The starting design was a 65-residue minibinder that laid two helices against its target, a bacterial TlpA family protein disulfide reductase.

Starting design: SDLIRRLVEYYKQKKKALREGHERAKRRGGGGKASPEDDREYERAKKAVAREMYSTVMAALEAMQ

Target: MTKNSIIPINYIFQLSNKIIKFSFIYLLFVTFNIAQAININNIVRSTNDIWREEKKIKVPNFSLTDLDDNIYTNISTQGKYLVINFWATWCPPCLKEIPTFVKFYEKNKDRILILGLNYEQDDKIAIMEFTDTFMVNYPIILFDDKNRTQFKEFGEIVGMPTTYIYGPNGNLVDYQIGEMNIKDLEKAILK

Folding the sequences together gives this model.
């Protein structure tokens, strides 16, 4: 017979108990380390959130008048996402994004306001006819004597289209130069 | 982008010509009113131009991608 030793039953019980003890100690060690990692991660997240809030860009003081003589201010627009869109009729990517903005506004008008700041000198009738043709359903702000000085309150415009998105509390949540698609809008507003 | 700018300007001028023609019809009608038929034709023409502008500009934008 190839067996040279006898393993008594009580030795098997003692070995089993040692395995159980080590398994329990290992489990306690693992759970303690997981708990510490979770706690450290929560502290780091909380600290980063405080720093981001202190550094947030705020909606400027503004007063804008639309084509129907309605007035919008940084105060009267609180409580909704505020989308400031700089556009012009001669701007191909501006025109391409209009259907996206129209659809998004129609679906979300309880929580958003879009202001279309038309950054061109053209007559009021021509712009009104353009916005009717393109079925624009949100307020349009002309670059006219009422509004001209207010456009610069949002900062330098170096390309078109340019879009600022402010949250309900007035904090800037997104800024994009160039055409926005539906995914860009959903990411900024619906998350 | 020169094509889109030209198309937009073309349709702006086309709408302006329709508006000016309708203003002339009002002056001919006496009392500053166009006939009801002139008003209906003006509204149909505006709608037709608006549809054409939208279709032509959007098709040109799509083709430029």
């Amino acid at each position: 017979m190839t067996k040279n030793s006898i393993i008594p039953i009580n030795y098997i019980f003692q070995l089993s108990n040692k395995i159980i003890k080590f398994s329990f100690i290992y489990l306690l060690f693992v759970t303690f380390n997981i708990a510490q990692a979770i706690n450290i991660n929560n502290i780091v997240r909380s600290t980063n959130d405080i720093w981001r809030e202190e550094k947030k860009i705020k909606v400027p003081n503004f007063s804008l008048t639309d084509l129907d003589d309605n007035i919008y201010t940084n105060i009267s627009t609180q409580g909704k996402y505020l989308v400031i869109n700089f556009w012009a009729t001669w701007c191909p990517p501006c025109l391409k994004e209009i259907p996206t903005f129209v659809k998004f506004y129609e679906k979300n008008k309880d929580r958003i306001l879009i202001l279309g700041l038309n950054y061109e000198q053209d007559d009021k009738i021509a712009i009104m006819e353009f916005t009717d043709t393109f079925m624009v359903n949100y307020p349009i702000i002309l670059f006219d004597d009422k509004n001209r000085t207010q456009f610069k309150e949002f900062g330098e415009i170096v390309g078109m289209p340019t879009t600022y998105i402010y949250g309900p509390n007035g904090n800037l949540v997104d800024y994009q130069i160039g055409e926005m698609n539906i995914k860009d809008l959903e990411k900024a507003i619906l998350k | 982008s020169d094509l889109i700018r030209r198309l937009v300007e073309y349709y702006k001028q086309k709408k302006k010509a329709l508006r000016e023609g309708h203003e002339r019809a009002k002056r001919r009608g006496g009392g500053g009113k166009a006939s009801p038929e002139d008003d209906r034709e003006y509204e149909r023409a505006k709608k037709a131009v608006a549809r054409e502008m939208y279709s032509t500009v959007m098709a040109a934008l799509e083709a430029m991608q």

On the binder's first helix, Ile4, Arg5 and Val8 rested on target Thr89, Trp90, Pro92 and Phe130, while binder Lys12 and Arg19 formed salt bridges with target Asp122 and Glu129, respectively. The second helix gathered Met53, Tyr54, Val57 and Met58 around target Phe134 and set Leu61 against target Pro92 and Leu95. All structures and binding changes described here were computational predictions, not experimental observations. Each round compared one mutation with the incumbent, the best design up to that point.

Round 1 put tryptophan in place of binder Tyr54, which lay against target Phe134 and Met135. The variant was a far poorer predicted binder and was discarded. It could not be placed reliably on the target, possibly because the larger indole ring did not fit beside Phe134.

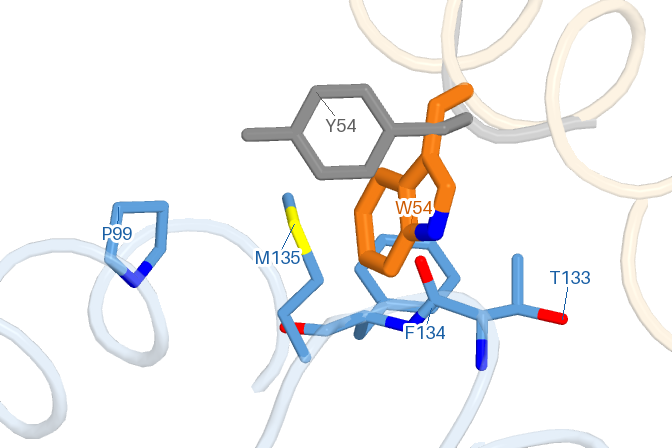
Tryptophan (orange) in place of Tyr54 (gray), overlaid on the incumbent's pose, with target Pro99, Thr133, Phe134 and Met135 (blue). These views use one predicted model apiece and draw its polar contacts as dashes; the text goes by what most predictions agree on, which may be fewer bonds.

Round 2 tried lysine in place of the same Tyr54, removing the ring that touched target Phe134 and Met135. The mutation was predicted to be beneficial, and this design became the incumbent. Lys54 kept the contact with Phe134 but not with Met135, suggesting that an aliphatic chain suited this spot better than a bulky aromatic ring.

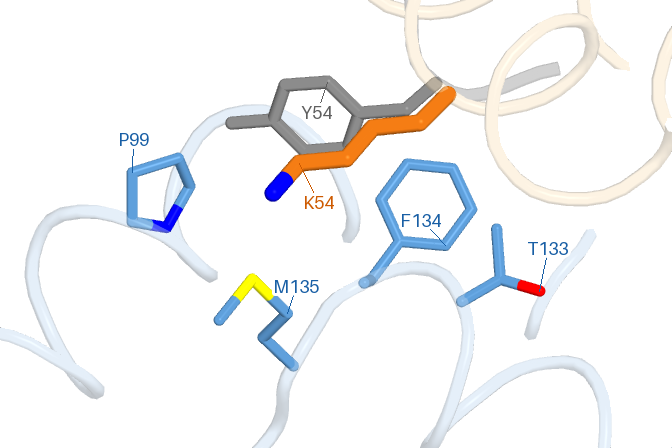
Lysine in place of Tyr54, with target Pro99, Thr133, Phe134 and Met135.

Round 3 introduced leucine in place of Arg19, a first-helix residue that leaned on target Ile125 and paired with target Glu129. This was predicted to be strongly deleterious and was dropped. No dependable binding mode emerged. Leucine offered a nonpolar surface for Ile125 but nothing for the carboxylate, so the missing salt bridge was a likely cause.

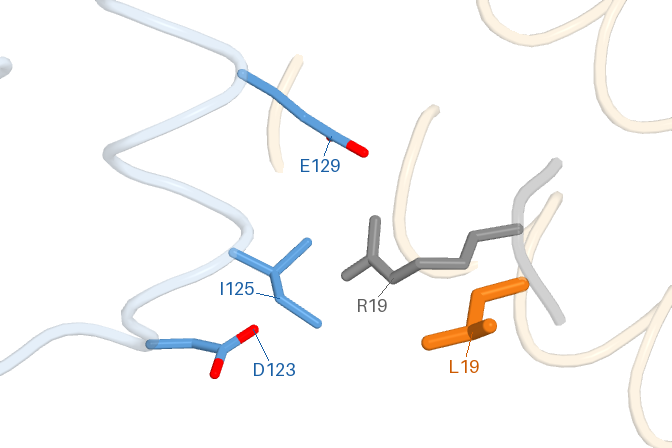
Leucine in place of Arg19, with target Asp123, Ile125 and Glu129.

In round 4, the binder carried leucine in place of Lys54, which touched target Phe134. The change was predicted to be neutral, so lysine stayed. Leu54 also met Phe134, although binder Met58 lost its contact with that ring. The similar showing of leucine and lysine implied that positive charge was not the main source of the earlier gain.

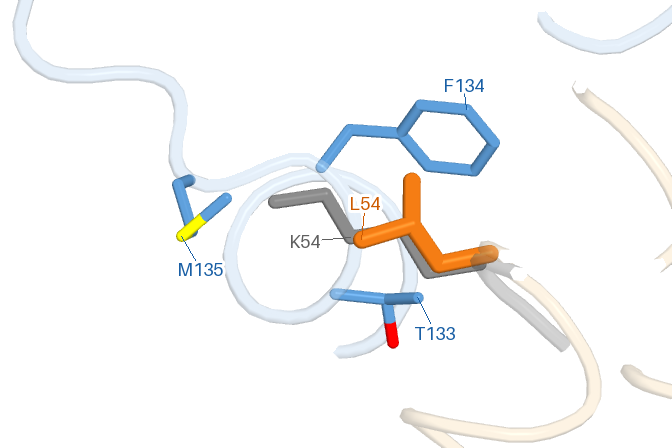
Leucine in place of Lys54, with target Thr133, Phe134 and Met135.

Round 5 tested lysine in place of binder Arg19, keeping a positive charge at the position that contacted target Ile125 and Glu129. The result was a much poorer predicted binder, and arginine was retained. The variant had no trustworthy placement. Charge alone was apparently insufficient, perhaps because arginine's longer reach and flat guanidinium group suited the glutamate better.

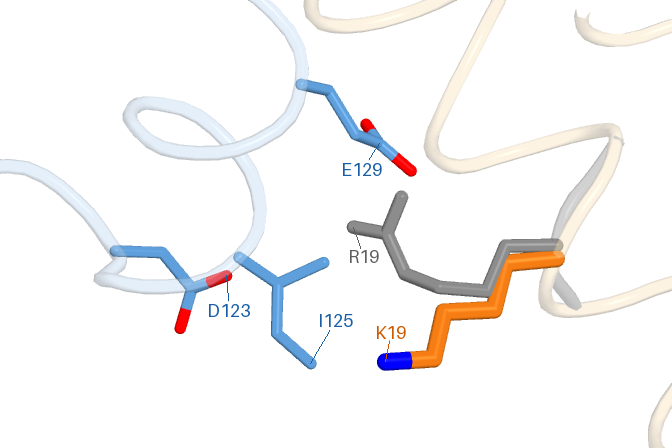
Lysine in place of Arg19, overlaid on the incumbent's pose, with target Asp123, Ile125 and Glu129.

Round 6 put serine in place of Ala50, which sat on the binder's second helix against target Thr133. This design was a better predicted binder and took over as incumbent, carrying both Ser50 and Lys54. Serine preserved the packing and added a hydrogen bond to Thr133. That bond, gained with little extra bulk, probably outweighed the loss of one between binder Lys15 and the backbone of target Glu129.

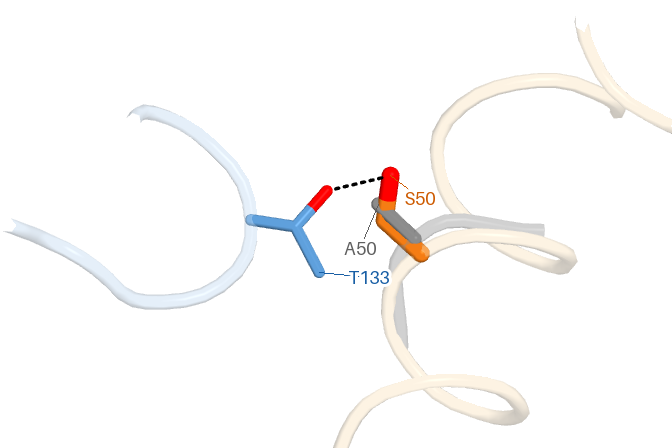
Serine in place of Ala50, with target Thr133.

Round 7 examined lysine in place of Arg5, which rested on target Trp90 near the start of the binder's first helix. Predicted binding was essentially unchanged, and the incumbent stood. Lys5 lay on Trp90 as well, so either long, flexible, cationic side chain seemed able to cover the indole.

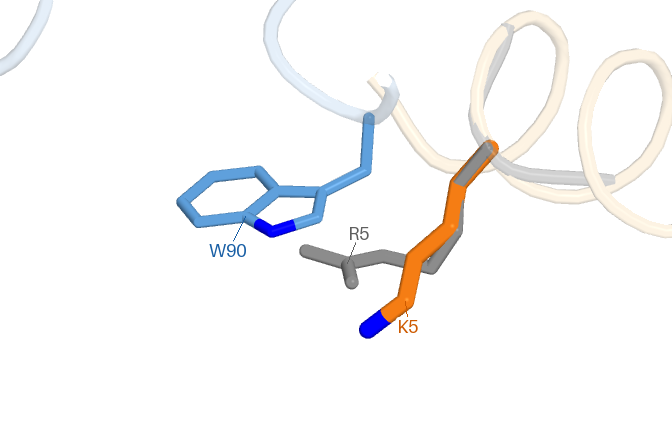
Lysine in place of Arg5, with target Trp90.

Round 8 brought phenylalanine in place of Leu61, a second-helix residue that by then nestled among target Pro92, Leu95 and Lys96. The mutation was predicted to be highly deleterious and was not kept. Phe61 reached the same residues, but binder Val8 parted from target Phe130, and binder Lys54 from target Phe134. The larger, rigid ring may have propped the helices away from that aromatic patch.

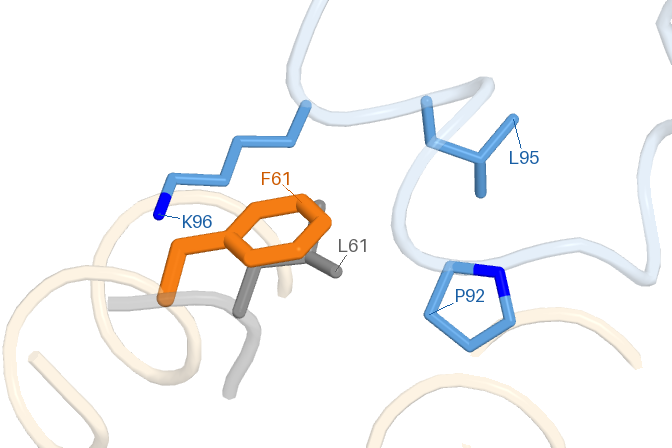
Phenylalanine in place of Leu61, with target Pro92, Leu95 and Lys96.

In round 9, asparagine stood in place of binder Arg19, the neighbour of target Ile125 and salt-bridge partner of target Glu129. The variant was a far poorer predicted binder and was set aside. Asn19 formed a hydrogen bond to Glu129, but the ion pair and the Ile125 contact were gone. A short, neutral amide appeared unable to make up for them.

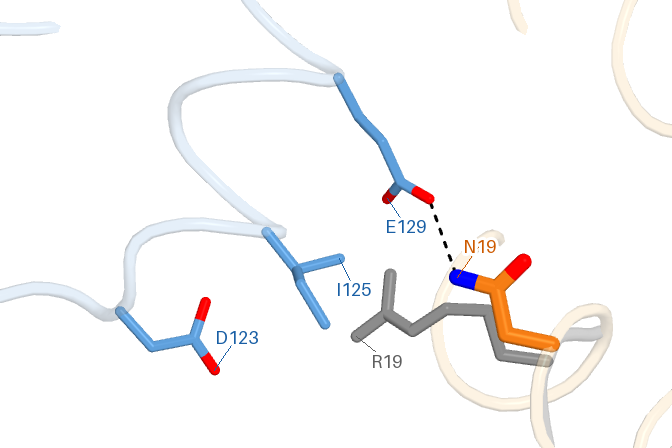
Asparagine in place of Arg19, with target Asp123, Ile125 and Glu129.

Round 10 used arginine in place of Lys47, a second-helix residue with no persistent contact with the target. This was predicted to be neutral, and Lys47 remained. Arg47 found no lasting partner on the target either, which probably explained why exchanging one basic residue for another mattered so little.

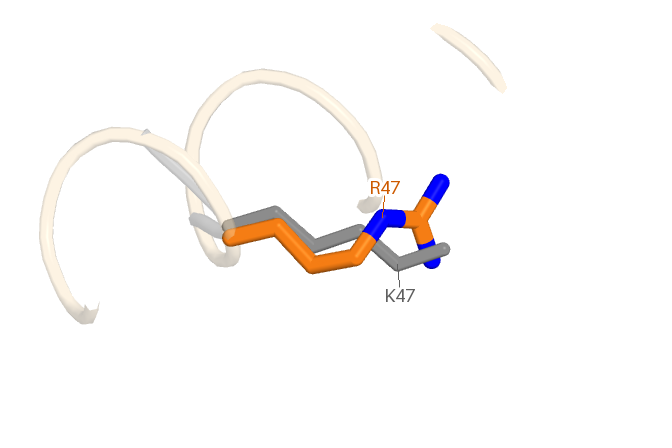
Arginine in place of Lys47, with no target residue near enough to be drawn.

Round 11 put valine in place of Lys15, which extended from the binder's first helix along target Glu129 and formed a hydrogen bond to target Thr133. The mutation was predicted to be strongly deleterious and was rejected. Val15 still touched Glu129 but lacked the hydrogen bond, and binder Met53 and Lys54 both lost contact with target Phe134. Valine is short, β-branched and a weak helix former, so it may have filled the space poorly and shifted how both helices sat.

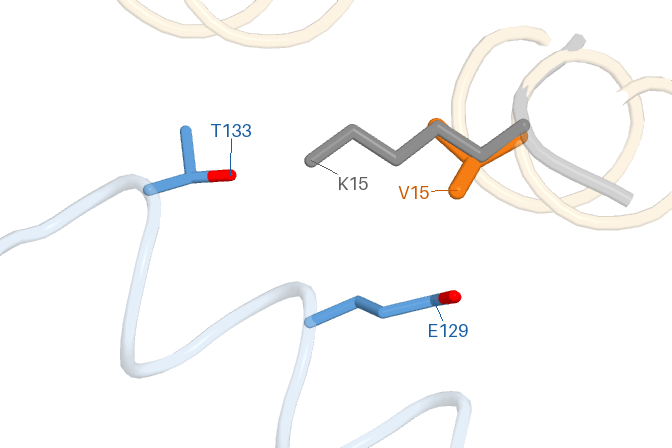
Valine in place of Lys15, with target Glu129 and Thr133.

Round 12 tried arginine in place of binder Ser50, which engaged target Thr133 through packing and a hydrogen bond. This gave a much poorer predicted binder, so serine was kept. No reliable arrangement of the complex was found. A site that accommodated alanine and serine was probably too tight for arginine.

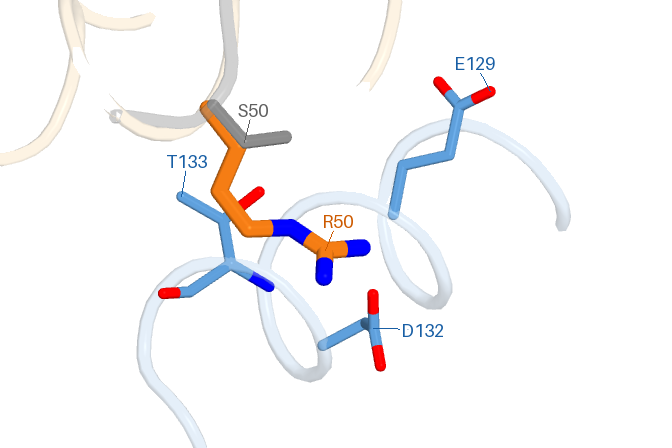
Arginine in place of Ser50, overlaid on the incumbent's pose, with target Glu129, Asp132 and Thr133.

Round 13 introduced phenylalanine in place of binder Arg19, the side chain spanning target Ile125 and Glu129. The change was predicted to be severely deleterious, leaving the incumbent as it was. The variant's position on the target was uncertain. Aromatic bulk seemed no substitute for arginine's combination of length, charge and hydrogen-bonding geometry.

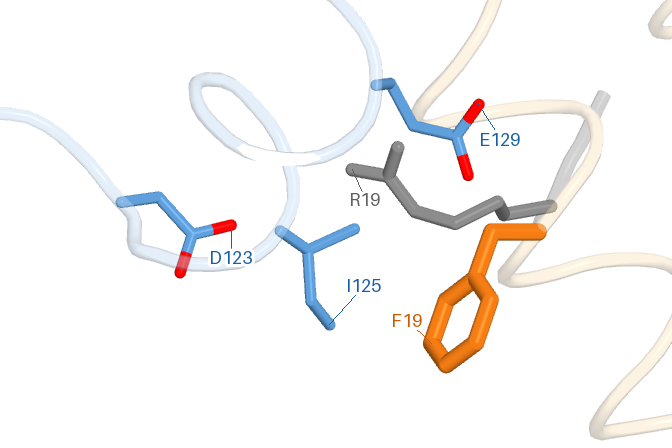
Phenylalanine in place of Arg19, with target Asp123, Ile125 and Glu129.

Round 14 tested tryptophan in place of binder Arg5, which lay on target Trp90. The variant was a poorer predicted binder and was not carried forward. Trp5 still met Trp90, so the contacts did not explain the decline. One possibility was that the site preferred the charge or flexibility shared by arginine and lysine.

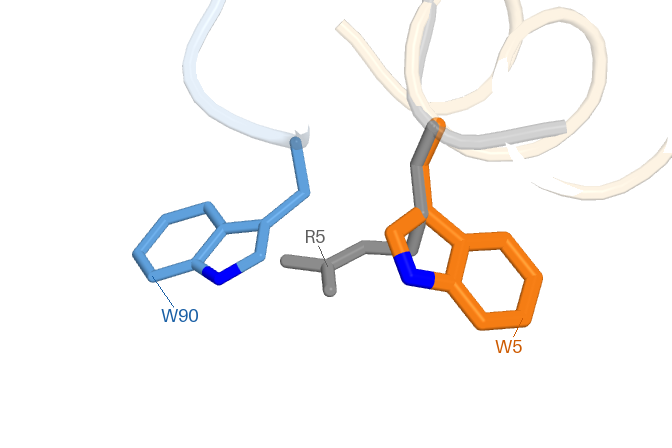
Tryptophan in place of Arg5, with target Trp90.

Round 15 put phenylalanine in place of binder Lys15, which ran alongside target Glu129 and donated a hydrogen bond to target Thr133. The mutation was predicted to be beneficial and was adopted. Phe15 lay against Glu129 without the hydrogen bond, but unlike valine it cost no contacts elsewhere. That bond therefore appeared dispensable, and the broad ring may have filled the space better than either lysine or valine.

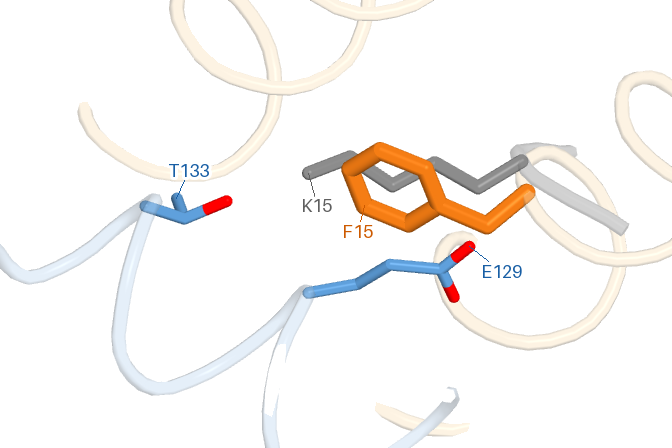
Phenylalanine in place of Lys15, with target Glu129 and Thr133.

The best design overall combined phenylalanine in place of Lys15, serine in place of Ala50 and lysine in place of Tyr54. It was a far better predicted binder than the starting design, and its interface was modelled with confidence.

Final design: SDLIRRLVEYYKQKFKALREGHERAKRRGGGGKASPEDDREYERAKKAVSREMKSTVMAALEAMQ

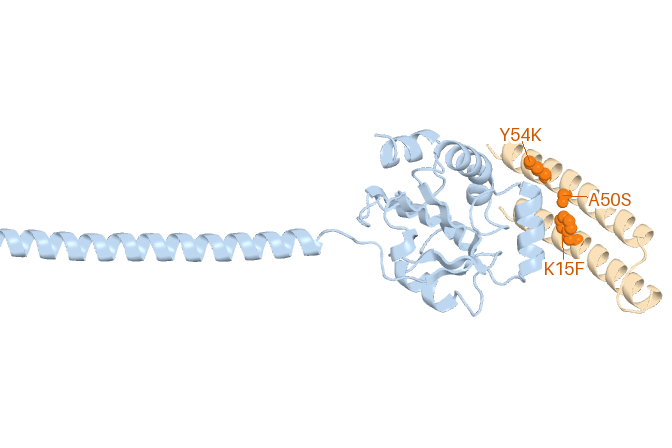
The final complex, with the target in pale blue, the binder in pale orange and the side chains that differ from the start as orange spheres.

Taken together, the predictions favored a closely fitted nonpolar core bordered by specific polar contacts. Binder Val8, Met53, Val57 and Met58 covered the patch formed by target Phe130 and Phe134, while binder Ile4, Leu61 and Met64 met target Pro92. Of these binder positions only 61 was varied, and leucine was much preferred to phenylalanine. At the border, the predictions strongly favored binder Arg19 opposite target Ile125 and Glu129, where leucine, lysine, asparagine and phenylalanine all fell far short. Binder Lys12 formed a hydrogen bond to target Thr89 and salt bridges with target Glu120 and Asp122, although its contribution was never tested.

Elsewhere on the binder, the predictions favored phenylalanine at position 15 against target Glu129, a small hydrogen-bonding serine at position 50 against target Thr133, lysine or leucine at position 54 beside target Phe134, and arginine or lysine at position 5 on target Trp90. They weighed against replacing Arg19, shortening position 15 to valine, placing tryptophan at position 5 or 54, and introducing a bulky side chain at position 50 or an aromatic ring at position 61.